# Antibody variants against a CdiI immunity protein

The target is a CdiI immunity protein domain-containing protein from Bacillales.

Target sequence: MSHISEIKFEELNRLVGFLDFFQRVDALMSEEEKRDMLECEEIMEFYEELYNTGFLLVFDWKSWLDQNEIYKNIANNIEEHVTKADLDTLRKLTTSYIRGDRFTEGLFEGVILNGHVTKILTRLKELMDK

Starting antibody Fv, with heavy (HC) and light (LC) chains each numbered sequentially: VH: EVQLVQSGAEVKKPGSSVKVSCKASGGTSTVYSDSWVRQAPGQGLEWMGVIDTTFDTINYAQKFQGRVTITADESTSTAYMELSSLRSEDTAVYYCARVENDGAPSRYLEYWGQGTLVTVSS VL: NFMLTQPHSVSESPGKTVTISCTRSSGRIRPRRLQWYQQRPGSAPTTVIYDASNRPSGVPDRFSGSIDSSSNSASLTISGLKTEDEADYYCQSFDLRTNEKVFGGGTKLTVL

In silico complex, binder last:
Amino acid sequence: MSHISEIKFEELNRLVGFLDFFQRVDALMSEEEKRDMLECEEIMEFYEELYNTGFLLVFDWKSWLDQNEIYKNIANNIEEHVTKADLDTLRKLTTSYIRGDRFTEGLFEGVILNGHVTKILTRLKELMDK
Amino acid sequence: EVQLVQSGAEVKKPGSSVKVSCKASGGTSTVYSDSWVRQAPGQGLEWMGVIDTTFDTINYAQKFQGRVTITADESTSTAYMELSSLRSEDTAVYYCARVENDGAPSRYLEYWGQGTLVTVSS
Amino acid sequence: NFMLTQPHSVSESPGKTVTISCTRSSGRIRPRRLQWYQQRPGSAPTTVIYDASNRPSGVPDRFSGSIDSSSNSASLTISGLKTEDEADYYCQSFDLRTNEKVFGGGTKLTVL
């Protein structure tokens, strides 16, 4: 059984503060330029904030991915699903990507390069404005 | 506790291929990745590639791209590494290594097979 | 790829402390995905440190790891040395540009 911890508005706001950075990555013309941005301090800071804010959940994320197959292949276009997602879904998705990266290093960087972090943070900001 | 048991030692001729298996037992996690690492006699560790069937991810070291194929059979908990166009410098012990999550998201669990000696000689 | 440079060998007496360095040649050394492995003769490697400073379950607390940003290096420190610590030690990091694990050349620790 997963434990869903409560997360404060201030902590969510700290995460949304990274949106500008990921938007800049997405706007770059080449993958080589985007990969150079993955070396920036902001990437490590974002990883640290995901842990420090308690955004990540403890749950059966493998079973969740099996039930939400669109997210398993990180090259899939997830925009339609993420634009409708609630906070719980955004946390589960982000958790799945971070936990998956433990087993296949570079997975989360691939998630960034496909623009998925930008989509998640954009939706998170929308939910916070309501 | 997870145990990784690899197939036995092999002697191969240059130009041929070898396929090493790595069977896992005792694991409780359905989320894992299997890496392959080799070690030539008296030398250090050299990463070859990784497979993660959860996100359908396969990555190969550039040095082995085109010669290595890593596969997995989830039904038998067995991973395979095949190296083709063998050369004498491919003589090494080949290890499989598994990173698992046993349900605790912050734990790092890594297991190594016993190694498989592949000797390439004419 | 960047390279990880380790001393070829170090030695120290039982009960003493040894530090093994791991210097990254280009790009900034990072604690994320930086591991230390111990390999005893004739055996497979085992993880003694992950993510630069964390110990897996079962690894004694006399093993510790750290990062020094100014020298762009990681260190493995073993205090209270025991004869069973005699082994080869490898640092390992991840190259984000190539999606490859990179191992250091290894350090032979002799306990005399």
């Amino acid at each position: 059984m997963s434990h869903i911890s409560e997360i404060k508005f201030e902590e969510l706001n700290r995460l949304v503060g990274f949106l500008d950075f990921f938007q800049r990555v997405d706007a770059l013309m080449s993958e080589e330029e985007k990969r150079d941005m993955l070396e920036c301090e902001e990437i490590m800071e974002f990883y640290e904030e995901l842990y420090n804010t308690g955004f990540l959940l403890v749950f059966d994320w493998k079973s969740w991915l099996d039930q939400n197959e669109i997210y398993k292949n990180i090259a899939n276009n997830i925009e339609e699903h993420v634009t409708k997602a609630d906070l719980d879904t955004l946390r589960k998705l982000t958790t799945s990507y971070i936990r998956g990266d433990r087993f296949t290093e570079g997975l989360f960087e691939g998630v960034i390069l496909n623009g998925h972090v930008t989509k998640i943070l954009t939706r998170l900001k929308e939910l916070m404005d309501k | 506790e997870v145990q990784l048991v690899q197939s036995g030692a092999e002697v191969k001729k240059p130009g041929s291929s070898v396929k090493v298996s790595c069977k896992a037992s005792g694991g409780t996690s359905t989320v894992y990745s299997d890496s392959w690492v080799r070690q030539a006699p008296g030398q250090g560790l050299e990463w070859m590639g990784v497979i993660d069937t959860t996100f359908d991810t396969i990555n190969y070291a550039q040095k082995f791209q085109g010669r290595v194929t890593i596969t997995a059979d989830e039904s038998t908990s067995t991973a395979y590494m095949e190296l083709s166009s063998l050369r004498s410098e491919d003589t090494a012990v080949y290890y499989c290594a598994r990173v698992e999550n046993d349900g605790a998201p912050s734990r790092y669990l890594e297991y190594w097979g016993q190694g498989t000696l592949v000797t390439v000689s004419s | 790829n960047f390279m990880l440079t380790q001393p070829h060998s170090v030695s120290e007496s039982p009960g003493k402390t040894v530090t093994i360095s791991c210097t990254r040649s280009s790009g900034r050394i990072r604690p994320r995905r930086l591991q230390w492995y111990q390999q005893r003769p004739g055996s497979a490697p085992t993880t003694v440190i992950y993510d630069a400073s964390n110990r897996p379950s079962g690894v004694p607390d006399r093993f510790s790891g750290s990062i020094d940003s100014s020298s762009n290096s990681a260190s493995l420190t073993i205090s209270g040395l025991k004869t069973e610590d005699e082994a080869d030690y490898y640092c390992q990091s991840f190259d984000l540009r190539t999606n490859e694990k990179v191992f250091g050349g290894g350090t032979k620790l002799t306990v005399l």

All structures and effects on binding described here are computed, and none has been measured.

## Around target F103 and the nearby acidic patch

Q: HC S33 rests against target F103 and hydrogen-bonds to its backbone, while LC R33 forms salt bridges with target D101 and E109. What does HC S33W + LC R33H do?

A: Predicted affinity barely moves, so the start remains the running best. The tryptophan touches F103 without the hydrogen bond, and HC V31 loses its contacts. New hydrogen bonds, including the histidine's to target D101 and G106, may offset these losses.

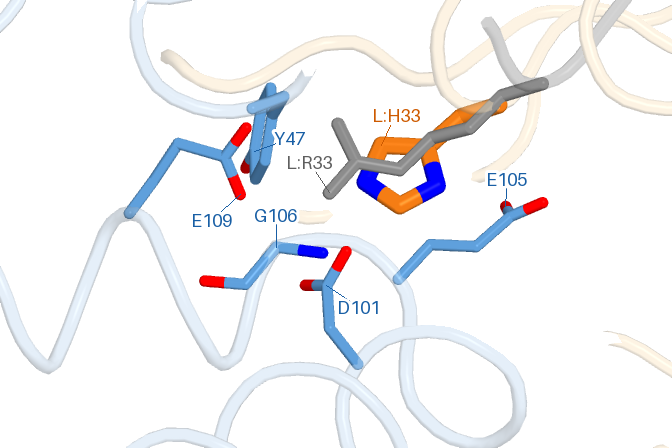
LC R33H is shown with target D101, E105, G106 and E109, with the old side chain gray, the new one orange and the target blue. Only one of the repeated predictions is pictured each time, with dashes for its possible hydrogen bonds; the discussion ignores those that don't recur across predictions.

Q: HC S33F + LC N99L replaces the same serine and an asparagine that grazes target R35 and G106. How does this variant fare?

A: Predicted affinity decreases. The phenylalanine meets target W61 and F103, while the leucine finds no lasting contact. Losing the serine's hydrogen bond may matter, but either mutation could be responsible.

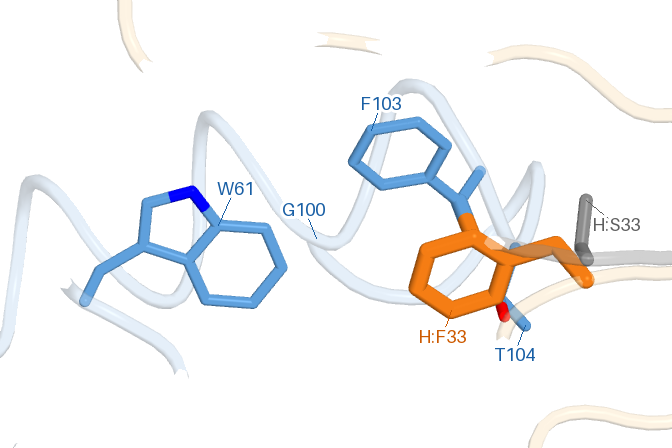
HC S33F is shown with target W61 and F103.

Q: LC F94 lies against target E105 and G106, near the salt bridges of LC R33. What follows from LC R33S + LC F94V?

A: The pair is computed to be unfavorable. The serine hydrogen-bonds to E105, and the valine touches only E105. The shorter side chains give up both the salt bridges and the G106 contact, and either loss could contribute.

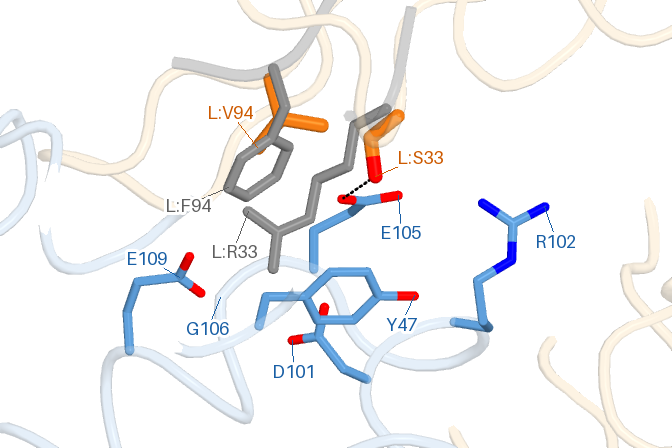
LC R33S + LC F94V is shown with target D101, E105, G106 and E109.

Q: What if LC F94Y simply adds a hydroxyl to the ring covering target E105 and G106?

A: Predicted affinity falls. The tyrosine keeps both contacts and hydrogen-bonds to both backbones, but HC S33 and HC Y108 lose packing against target F103 and R102, respectively. Accommodating the hydroxyl may cost more than its bonds return.

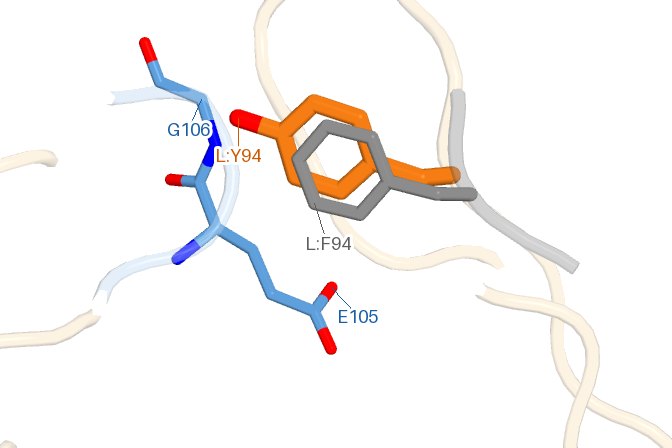
LC F94Y is shown with target E105 and G106.

Q: LC R33E reverses the charge that pairs with target D101 and E109. What happens?

A: The mutation is computed to be unfavorable. The glutamate sits close to both acids and probably repels them. HC R107 gains a salt bridge to D101, apparently too little to compensate.

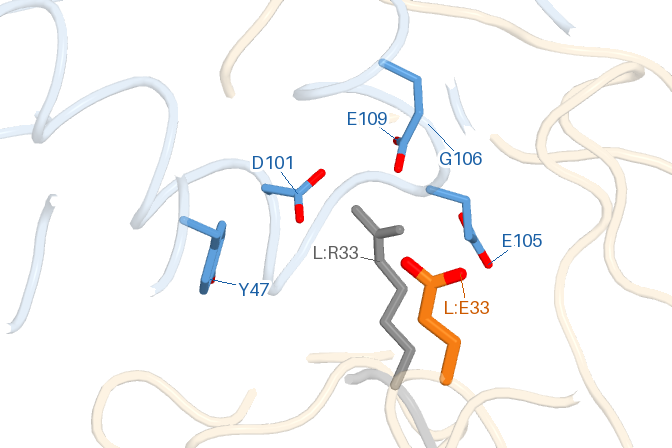
LC R33E is shown with target D101 and E109.

## The CDR3 loops and their neighbors

Q: HC N101 touches target F103, and LC R97 forms a salt bridge with target D36. What is the effect of HC N101F + LC R97E?

A: Predicted affinity decreases sharply. The phenylalanine reaches target W61, R99 and F103, but the D36 bridge disappears, as does one between LC R28 and target E41. Placing an acid near D36 is a plausible cause, though neither mutation is tested alone.

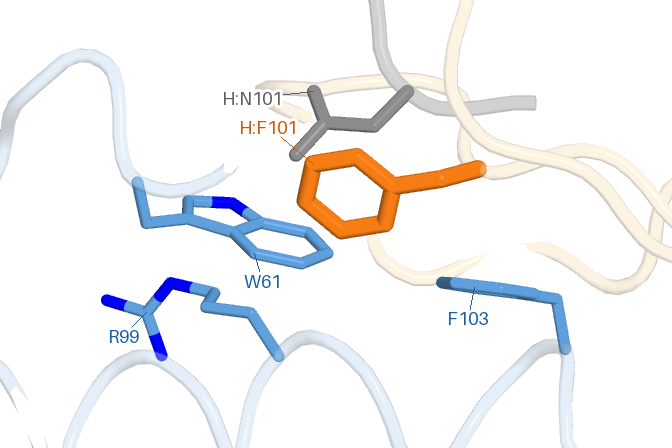
HC N101F is shown with target W61, R99 and F103.

Q: LC F94I exchanges the ring on target E105 and G106 for a branched hydrophobic side chain. How does it compare?

A: This variant has lower predicted affinity. The isoleucine touches E105 but misses G106, suggesting that shape matters here as well as hydrophobicity.

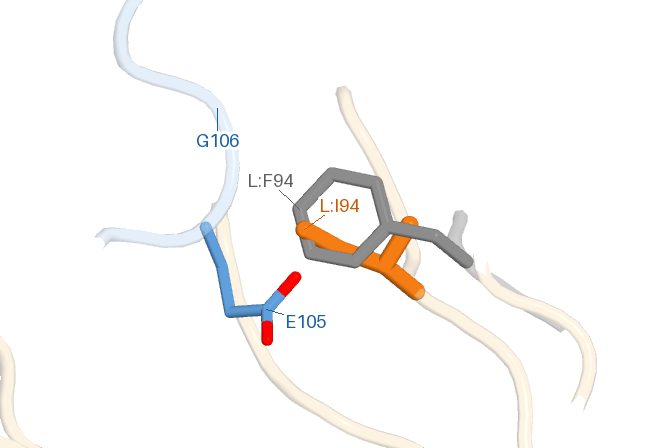
LC F94I is shown with target E105 and G106.

Q: And if LC F94D replaces that same ring with an acid?

A: The change is computed to be strongly unfavorable. The ring's packing is gone, and the aspartate lies near target E105, where repulsion likely adds to the cost. Salt bridges from LC R30 to target E39 and from LC D51 to target R102 also vanish.

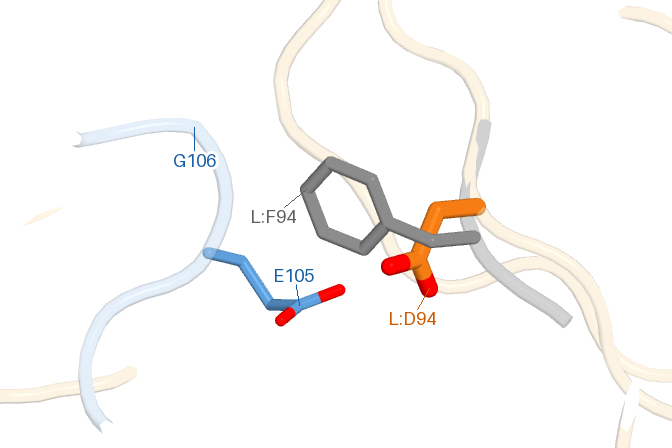
LC F94D is shown with target E105 and G106.

Q: LC R32 touches target Y47 and pairs with target D101, while LC R33 pairs with target D101 and E109. What does LC R32L + LC R33Y do?

A: Predicted affinity is about unchanged. The leucine keeps the Y47 contact, and the tyrosine hydrogen-bonds to both acids while packing against D101 and target E105. These neutral interactions seem able to stand in for the salt bridges.

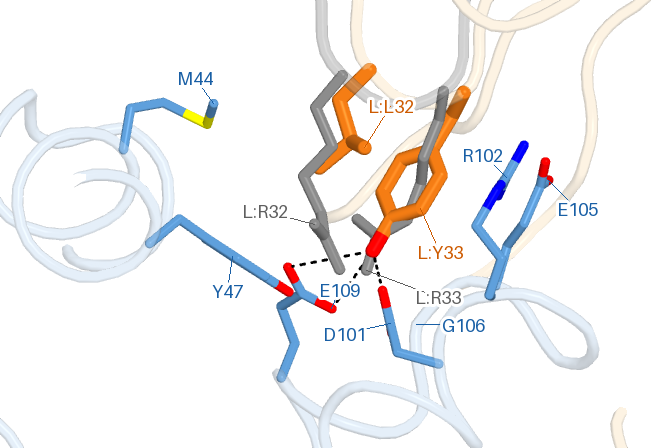
LC R32L + LC R33Y is shown with target Y47, D101, E105 and E109.

Q: HC S33N enlarges the residue bonded to the backbone of target F103. What is the result?

A: It is computed to be roughly neutral. The asparagine preserves both the hydrogen bond and the packing, so it probably does the serine's job.

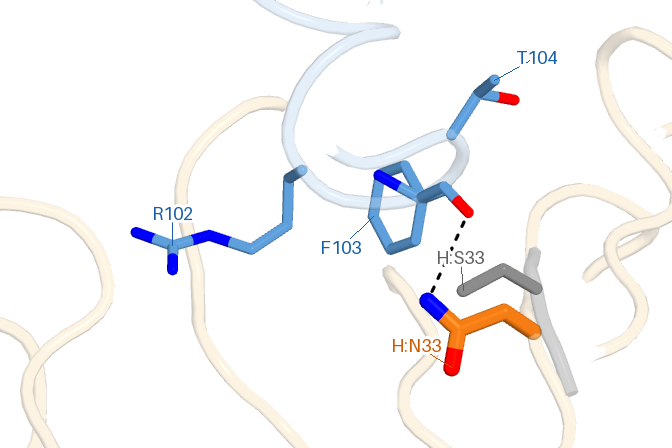
HC S33N is shown with target R102, F103 and T104.

Q: LC F94Y + LC R97S alters both the ring on target E105 and G106 and the arginine paired with target D36. How does it fare?

A: Predicted affinity decreases. The tyrosine keeps the packing and bonds to the E105 backbone, while the serine loses D36 and only brushes target R35. Since LC F94Y alone is unfavorable, the serine's share is unclear.

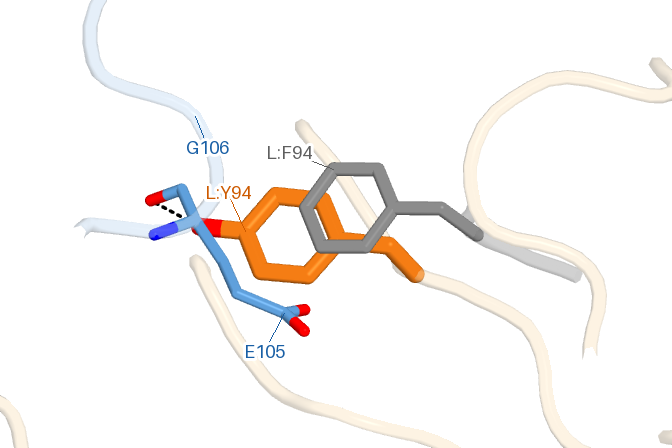
LC F94Y is shown beside target E105 and G106.

## The HC side of the interface

Q: HC V50 lightly touches target F103 and T104, and HC T54 rests on target W61 and K62. What comes of HC V50N + HC T54D?

A: Predicted affinity drops steeply, leaving the start as the running best. The aspartate keeps the threonine's contacts, the asparagine grazes F103, and HC F55 loses W61. These modest shifts hardly explain the drop, though stripping water from two more polar side chains may be costly.

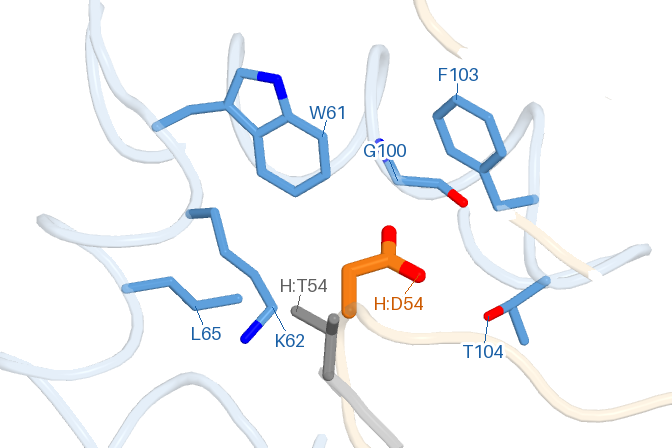
HC T54D is shown with target W61, K62 and L65.

Q: HC E100 has only marginal contact with target F103. What does shortening it with HC E100D do?

A: Predicted affinity increases, and this variant becomes the running best. The aspartate is just as peripheral. HC F55 gains target I74 and loses target W61, while HC D52 loses packing against target T104. The contacts offer no clear explanation.

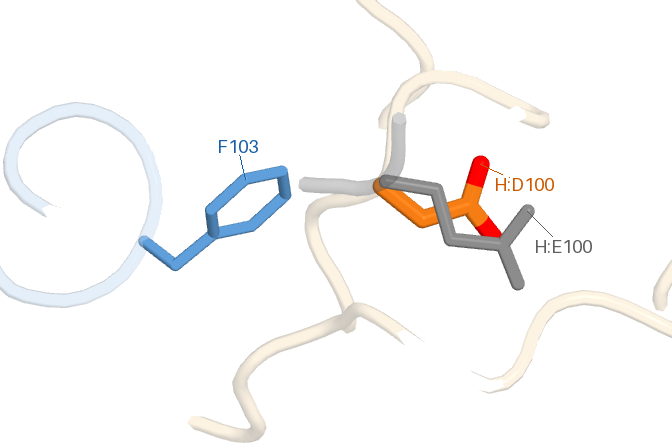
HC E100D is shown with target F103.

Q: With HC E100D carried forward, HC D56 lies against target K72 and N73 and shares a backbone hydrogen bond with K72. What about lengthening it with HC D56E?

A: This is computed to be unfavorable. The glutamate scarcely meets either residue, and the hydrogen bond is lost. The charge is the same, so the extra length probably spoils the fit.

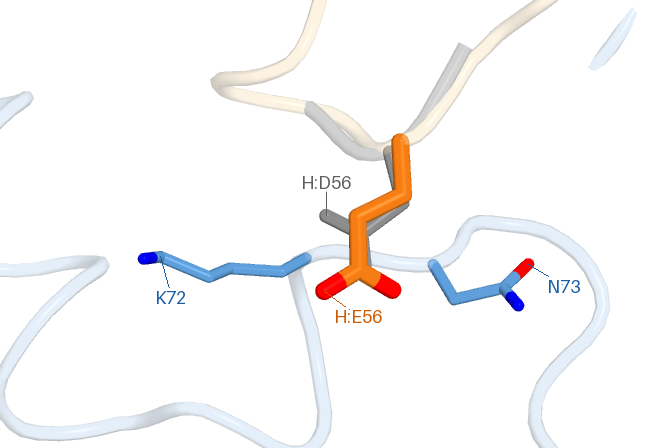
HC D56E is shown with target K72 and N73.

Q: HC D52 hydrogen-bonds to target T104, and HC V99 touches target F103. How does HC D52F + HC V99I compare with the running best?

A: Predicted affinity increases, and both mutations are carried forward. The phenylalanine covers target G100, F103 and T104, while the isoleucine stays on F103. HC R107 gains a salt bridge to target E105, and LC R32 and LC R33 lose theirs to target D101. Fuller nonpolar packing around F103 is a likely reason, although neither mutation can be credited separately.

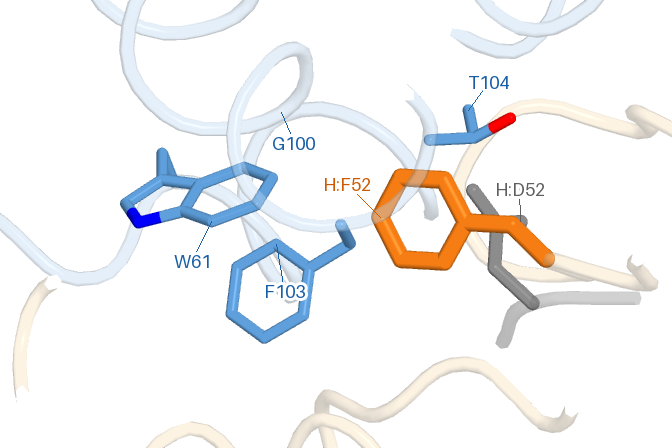
HC D52F is shown with target G100, F103 and T104.

## The LC side near target D36

Q: LC R97Y puts an aromatic residue in place of the arginine paired with target D36. What is the effect?

A: Predicted affinity holds about level, and the mutation is not kept. The tyrosine hydrogen-bonds to D36 and lies against target E32 and R35, which may make up for the salt bridge.

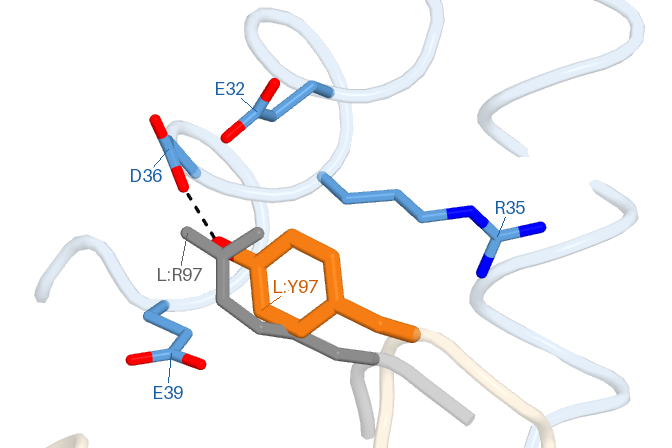
LC R97Y is shown with target E32, R35 and D36.

## The whole interface

The best design overall carries HC D52F + HC V99I + HC E100D, and its predicted affinity is far higher than that of the start.

Its sequence: VH: EVQLVQSGAEVKKPGSSVKVSCKASGGTSTVYSDSWVRQAPGQGLEWMGVIFTTFDTINYAQKFQGRVTITADESTSTAYMELSSLRSEDTAVYYCARIDNDGAPSRYLEYWGQGTLVTVSS VL: NFMLTQPHSVSESPGKTVTISCTRSSGRIRPRRLQWYQQRPGSAPTTVIYDASNRPSGVPDRFSGSIDSSSNSASLTISGLKTEDEADYYCQSFDLRTNEKVFGGGTKLTVL

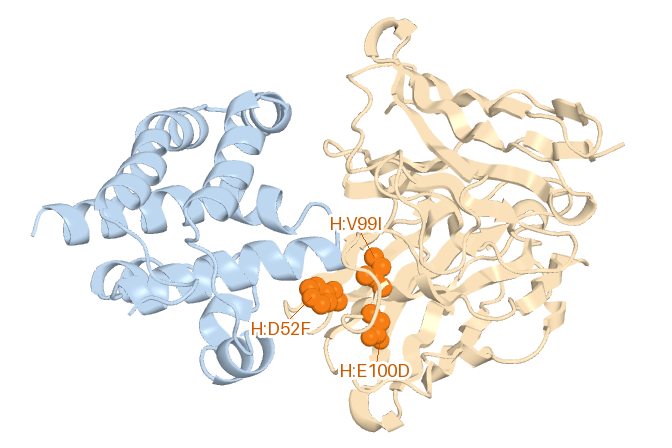
The final complex is shown with the target pale blue, the binder pale orange and the side chains of HC D52F + HC V99I + HC E100D as orange spheres.

On the HC side, the predictions favor nonpolar packing around target W61, G100, F103 and T104, supplied by aromatic HC F52 and HC F55 and aliphatic HC V31, HC V50 and HC I99. Serine or asparagine at HC 33 adds a hydrogen bond to the target F103 backbone. Aspartate is preferred to glutamate at both HC 56 and HC 100.

Across the acidic surface, they favor positive or hydrogen-bonding partners. HC R107 meets target D101 and E105, LC R33 meets target E105 and E109, and LC R97 meets target D36. Tyrosine is tolerated at LC 97 and, alongside LC R32L, at LC 33. At LC 94, phenylalanine over target E105 and G106 outperforms every replacement tried.

The predictions argue against acids at LC 33 and LC 94, and against shrinking LC F94 or adding a hydroxyl to it. They also disfavor HC V50N + HC T54D and HC N101F + LC R97E, though the evidence there applies only to the pairs.